# Side-chain changes in a minibinder for a DUF1036 protein

The target is a DUF1036 domain-containing protein from Anaerobiospirillum.

Target sequence: MSKKSITAALALGVASLSFNAQALVLDCKNVAQVPIAVAVSYLDYDGKTWLVEGWYNFEPGEHAKIDLDSTNNIFYIYGEFQEGSEVSGGNGSLNLPIYYRTFKYVQGQNALQADKNVNFVRGVASNGVAEIAFGPLQSEAPQPPQGQPAPQAPRQ

Starting binder: MIMKIITEENGLRVVTIFFPEGVDEETARAQAESLFEKYDILKIEVESEEDDGKTFTEARVYLDEDVDVFDFA

In silico complex, binder last:
């Protein structure tokens, strides 16, 4: 899968529909200690076609932008960490097939048997941008050993 | 594992926390309050939905100040 540049979205034959100055940007960081693979669904520039694609891979600590050819703030997103935990479900989620290979298809028009059906999380960007973190609620990032003893209070 | 999304609504920073299955609204609210305890929280909205027989909860935290979600990792 080309994870970048679906920017070959040149003109749709109507100049007002061809500009991508308002491309949808998902500014993502994997704050977990295991890799995550991310799939997305978004409304194409034609304002009618919902595309579904995978995968965007983020190594632990990786921070990168996904540029999607969409002027719609609504998107759907699914994540699968290498150890098997998922970012899925929730209010307004959307059940979609995924494939354990690079894929891109029009929602509702794929003929292939799904490898899995998963619930994409419904997200909403602001002015075409969403900042997204994947991982634990609070990072337990590896810290140097506690080399600064607090002035120790005696333990009881 | 969870996802956090930061957006802007009406000039406010809004952090949406998508909790894993099974976290109830009271717990989600408490964890959201704890995570942002050093910020001026204007309000927290908590909502749950059942999806495939599983309950998923999200908390929306409204802040009157800029927040970098990547600083909580």
């Amino acid at each position: 899968m080309s994870k970048k540049s679906i920017t070959a979205a040149l003109a749709l034959g109507v100049a007002s529909l061809s500009f991508n100055a308002q491309a949808l940007v998902l500014d993502c960081k994997n704050v977990a200690q295991v890799p995550i693979a991310v799939a997305v669904s978004y409304l194409d520039y034609d304002g009618k076609t919902w595309l579904v694609e995978g995968w965007y891979n983020f190594e632990p600590g990786e921070h990168a932008k996904i540029d999607l050819d969409s002027t719609n703030n609504i998107f759907y997103i699914y994540g699968e960490f290498q150890e098997g935990s998922e970012v899925s479900g929730g209010n307004g989620s959307l059940n979609l097939p995924i494939y354990y290979r690079t894929f891109k298809y029009v929602q509702g028009q794929n003929a292939l048997q799904a490898d899995k059906n998963v619930n994409f999380v419904r997200g909403v960007a602001s002015n075409g941008v969403a900042e997204i973190a994947f991982g634990p609620l609070q990072s337990e990032a590896p810290q140097p050993p506690q080399g600064q003893p607090a002035p120790q209070a005696p333990r009881q | 594992m969870i996802m956090k999304i930061i957006t802007e609504e009406n000039g406010l920073r809004v952090v949406t926390i998508f909790f894993p299955e099974g976290v109830d609204e009271e717990t989600a609210r408490a964890q959201a309050e704890s995570l942002f305890e050093k910020y001026d929280i204007l309000k927290i909205e908590v909502e749950s939905e059942e999806d495939d027989g599983k309950t998923f909860t999200e908390a929306r935290v409204y802040l009157d100040e800029d927040v970098d979600v990547f600083d909580f990792a």

All structures and binding effects described here were predicted by computation, and none was measured.

## The binder's sheet and tail

The first variant changed the binder's Asp51, a third-strand residue hydrogen-bonded to target Ser93, to Arg. Predicted affinity stayed about level, and the starting design remained the current lead. Arginine still bonded to Ser93, now through its backbone too, which suggests that either charge can serve here.

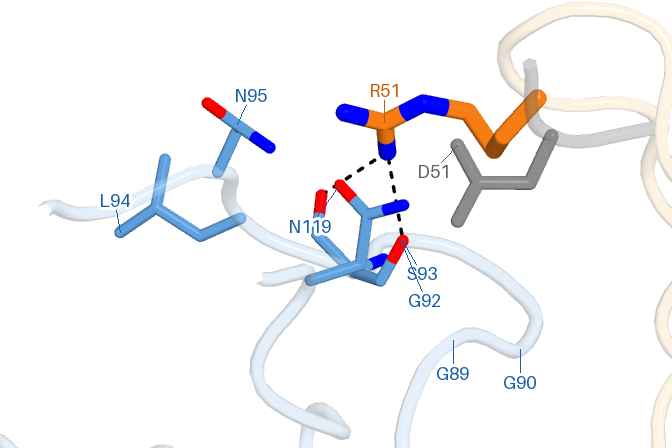
Asp51 to Arg near target Ser93 and Asn119, with the old side chain gray, the new one orange and target residues blue. These views use one predicted model apiece and draw its polar contacts as dashes; a bond that most other predictions lack is treated as absent in the text.

Phe72, in the binder's tail, only grazed target Leu137, Gln138 and Ser139, and was mutated to Asp. Computed binding went up, making this the current lead. Asp72 found no steady partner in this model, and binder Lys4 and Thr7 lost contacts, so the interface does not explain the gain.

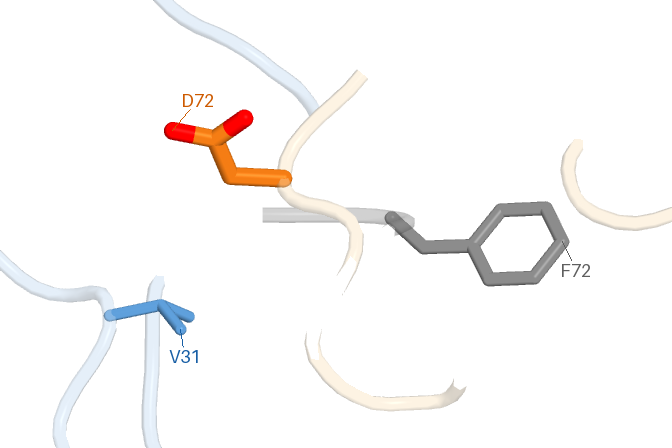
Phe72 to Asp, shown with target Val31.

Phe56 to Leu replaced a ring on the binder's fourth strand that lay against target Ser88 and Gly89. The variant was predicted to bind worse and was dropped. Leucine reached only Gly89. Glycine-rich loops expose their backbone, which a flat ring probably covers better than a branched side chain.

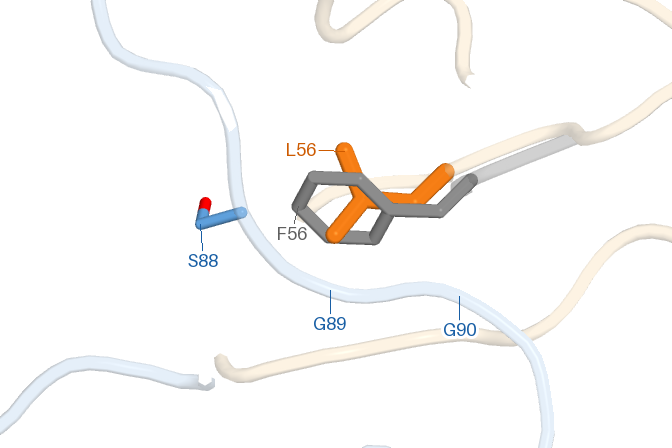
Phe56 to Leu beside target Ser88, Gly89 and Gly90.

## The first two strands

Glu8, on the binder's first strand, sat in light contact with target Ser126 and was changed to Thr. Computed binding hardly moved, so the current lead stood. Thr8 bonded to Ser126 through its own backbone, something that needs no particular side chain.

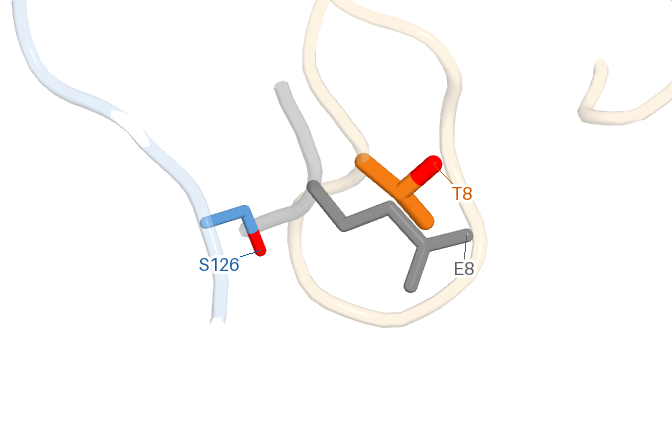
Glu8 to Thr next to target Ser126.

The same Glu8 was then mutated to His. Again predicted affinity was essentially unchanged, and the mutation was not kept. Histidine made the same backbone bond, while the salt bridge from binder Arg13 to target Glu131 disappeared. The side chain at position 8 seemed to matter little.

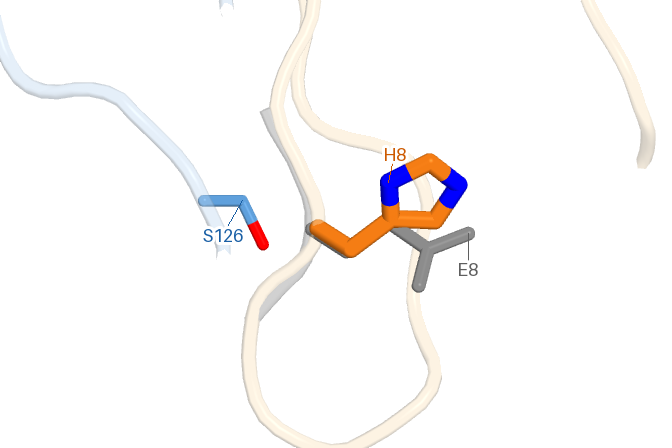
Glu8 to His next to target Ser126.

Met1 to Trp altered the binder's N-terminus, which nestled among target Ala32, Val34, Phe81, Gly135 and Pro136. By the model, this variant was far less likely to bind, and it was discarded. Tryptophan kept only Phe81. Flexible methionine can follow an irregular hydrophobic surface, whereas the rigid indole probably could not fit.

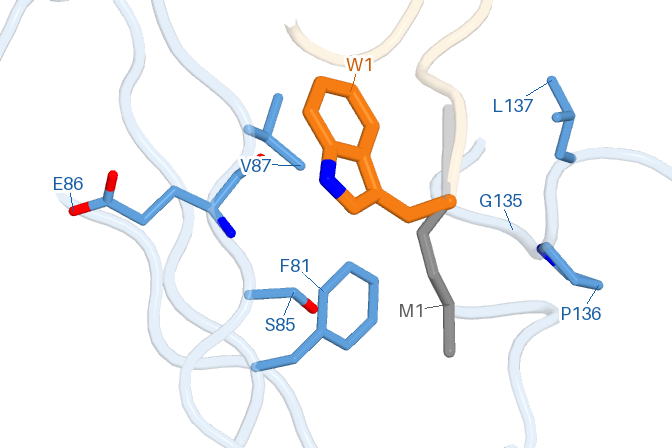
Met1 to Trp with target Phe81, Gly135 and Pro136.

On the binder's second strand, Phe18 rested against target Val121 and was changed to Arg. Computed binding fell sharply, and Phe stayed. Arginine still touched Val121 and added a hydrogen bond to the Ser88 backbone, but that was probably poor compensation for putting a charge on a hydrophobic patch.

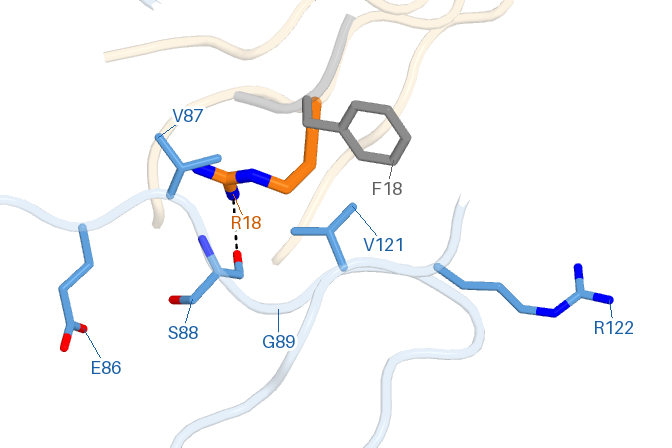
Phe18 to Arg near target Ser88 and Val121.

## Contacts with the target's loops

Glu49 to Asp shortened a side chain on the binder's third strand that touched target Gly90 and Asn91. The variant was predicted to bind about equally well and was not adopted. Aspartate retained Asn91 alone, so reaching Gly90 apparently counted for little.

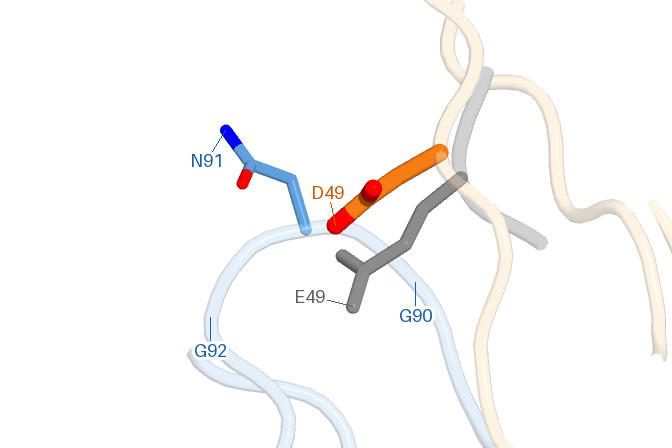
Glu49 to Asp beside target Gly90 and Asn91.

Binder Ile2, which paired backbone to backbone with target Gly135 and leaned on Leu137, was mutated to Leu. Predicted affinity increased, and this became the current lead. Leucine preserved both contacts and also reached Pro136, while binder Lys4 and Ile17 regained contact with Leu137. Branching farther from the backbone may let it sit better against this hydrophobic stretch.

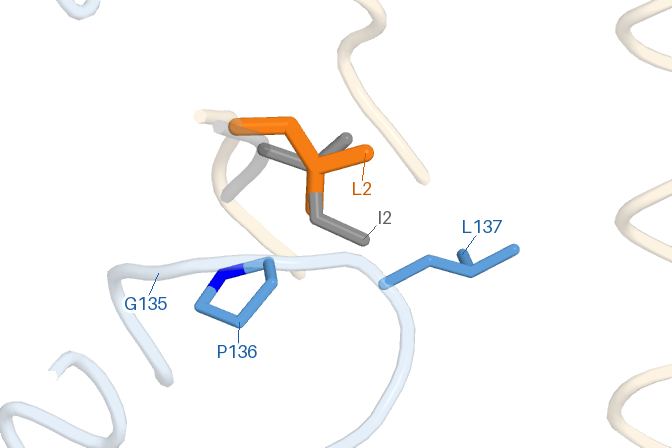
Ile2 to Leu against target Gly135, Pro136 and Leu137.

The next variant combined Glu49 to Tyr, Phe70 to Leu and Asp72 to Phe. In the current lead, Glu49 touched target Asn91 and bonded to the Gly92 backbone. Phe70 spread over target Asp27, Lys29, His63, Glu131, Ile132 and Ala133, and Asp72 now lay against Gln138 and Ser139. Computed binding went up, so all three mutations were carried forward, returning position 72 to its original residue.

Tyr49 touched Asn91, Leu70 touched only His63, and Phe72 had no lasting partner. Binder Val69 gained contact with target His63 and a backbone bond to Glu131. The tail may have settled differently, but no single mutation can be credited.

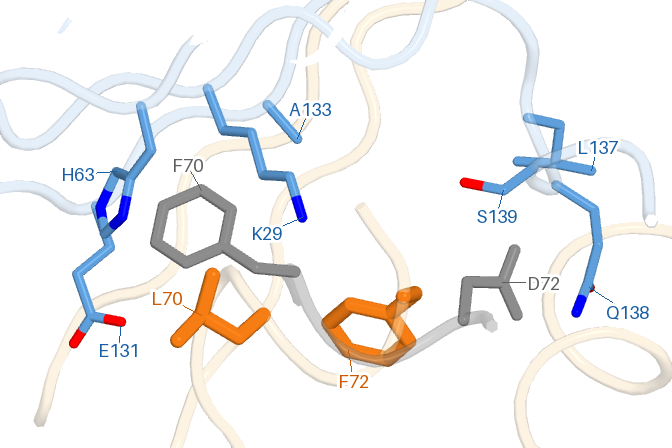
Phe70 to Leu and Asp72 to Phe with target Lys29, His63, Glu131, Gln138 and Ser139.

## The helix and the sheet

Phe18 to Leu, Leu35 to Met and Glu58 to Arg were tried together. Phe18 had covered target Val121, Leu35 on the binder's helix had touched Leu137 and Gln138, and Glu58 on the fourth strand had just brushed Asn91. This variant was predicted to bind far worse and was set aside. The model could not place the binder reliably, leaving no contacts to interpret. Losing the Phe18 ring would fit the earlier arginine result, but any of the three could have contributed.

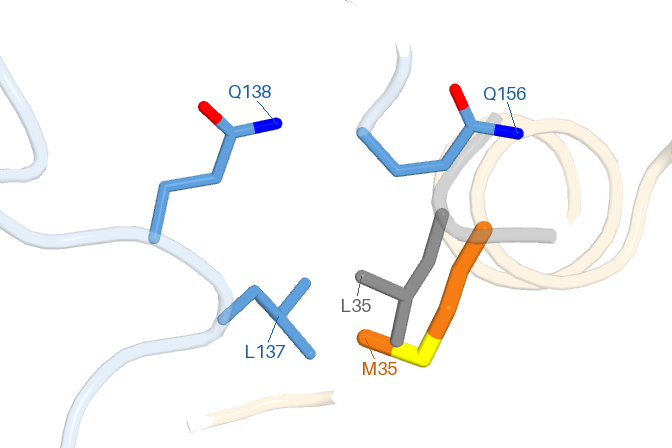
Leu35 to Met near target Leu137 and Gln138.

Binder Glu58, with its marginal contact to target Asn91, was next changed alone to Pro. Predicted affinity decreased, and the current lead was retained. Proline had no stable target contact, and binder Asp51 lost its hold on Gly90. Lacking a backbone NH, proline may have disturbed the sheet that presents these residues.

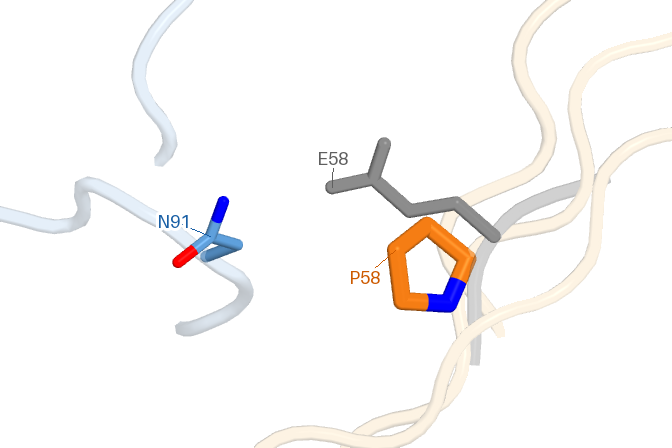
Glu58 to Pro near target Asn91.

Ile6 to Arg changed a residue in the binder's first strand whose backbone paired with target Glu131. Computed binding dropped steeply, and the mutation was rejected. The binder adopted a different pose, in which Arg6 made no steady contact despite Glu131's opposite charge. Isoleucine favors strands, and it may have helped hold this one in place for pairing.

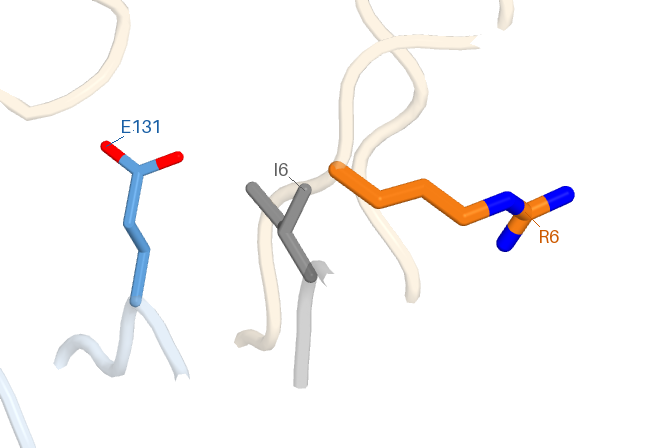
Ile6 to Arg with target Glu131.

Another variant joined Glu8 to Gln, Leu35 to Trp and Phe56 to Leu. Glu8 had a backbone bond to target Ser126, Leu35 lay on Leu137 and Gln138, and Phe56 covered Gly89 and Gly90. The combination was much less likely to bind, by the model, and was not kept.

Gln8 preserved its bond, Trp35 traded Gln138 for Ser139, and Leu56 reached only Gly89. Binder Ile17 and Gln31 both lost target Leu137, perhaps because tryptophan crowded them. Phe56 to Leu had already lowered computed binding alone, so the loss cannot be pinned on Trp35.

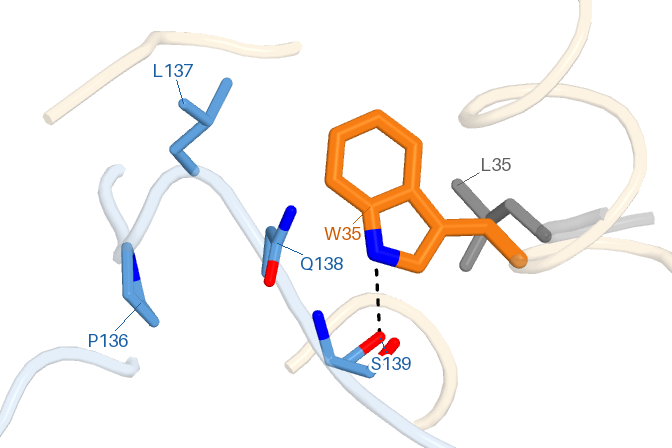
Leu35 to Trp beside target Leu137, Gln138 and Ser139.

## The C-terminal tail

Ala73, the binder's last residue, skimmed target Lys29, Val31 and Ser139 and was mutated to Leu. Predicted affinity showed no real change, so Ala stayed. Leucine made only faint contact with Val31 and Ala133, suggesting that the extra bulk found no pocket to fill.

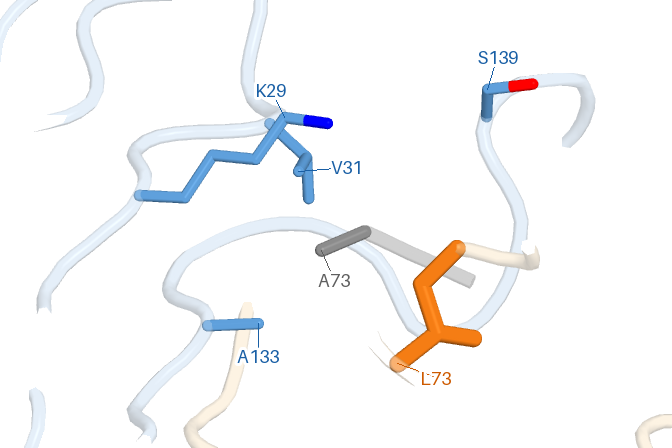
Ala73 to Leu near target Lys29, Val31, Ala133 and Ser139.

Binder Leu70, which rested on target His63, was changed to Glu. Computed binding held steady, and the current lead stood. Glutamate formed a salt bridge with Lys29 and a hydrogen bond to His63. Such exposed polar contacts may only repay the cost of displacing water.

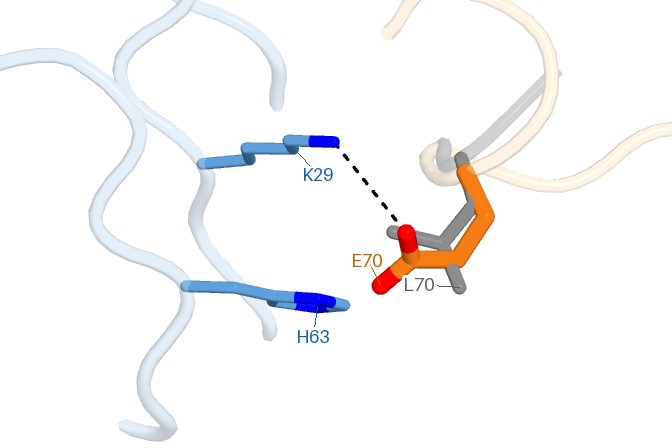
Leu70 to Glu with target Lys29 and His63.

## The whole interface

The best design carried Ile2 to Leu, Glu49 to Tyr and Phe70 to Leu. It was predicted to bind far better than the starting design, with a confidently modelled interface.

Final binder: MLMKIITEENGLRVVTIFFPEGVDEETARAQAESLFEKYDILKIEVESYEDDGKTFTEARVYLDEDVDVLDFA

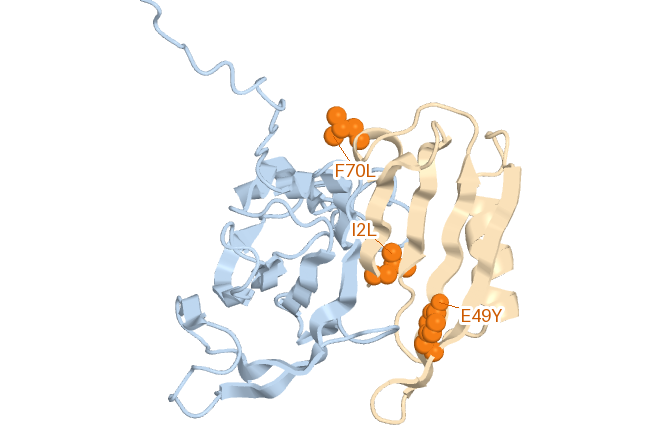
The final complex, with the target pale blue, the binder pale orange and side chains that differ from the start as orange spheres.

The predictions favor a binder that extends the target's sheet, pairing the backbones of binder positions 2, 4 and 6 with target Gly135, Ala133 and Glu131. Hydrophobic side chains surround that pairing: flexible Met1 by target Phe81, Leu2 on Pro136 and Leu137, and Ile6 within the strand. Binder Met3 and Ile5 also meet hydrophobic target residues, including Ile132, though neither was varied.

Beyond that strand, the predictions favor aromatic rings at binder position 18, over target Val121, and at 56, over Gly89 and Gly90. Leu35 beside target Leu137 is the safer choice, although it was only changed in combinations. Binder positions 8, 49, 51, 70 and 73 appear more tolerant, and added polar contacts at 51 and 70 brought no predicted gain. The changes to avoid, by the model, are Trp at position 1, Arg at 6 or 18, Leu at 56 and Pro at 58.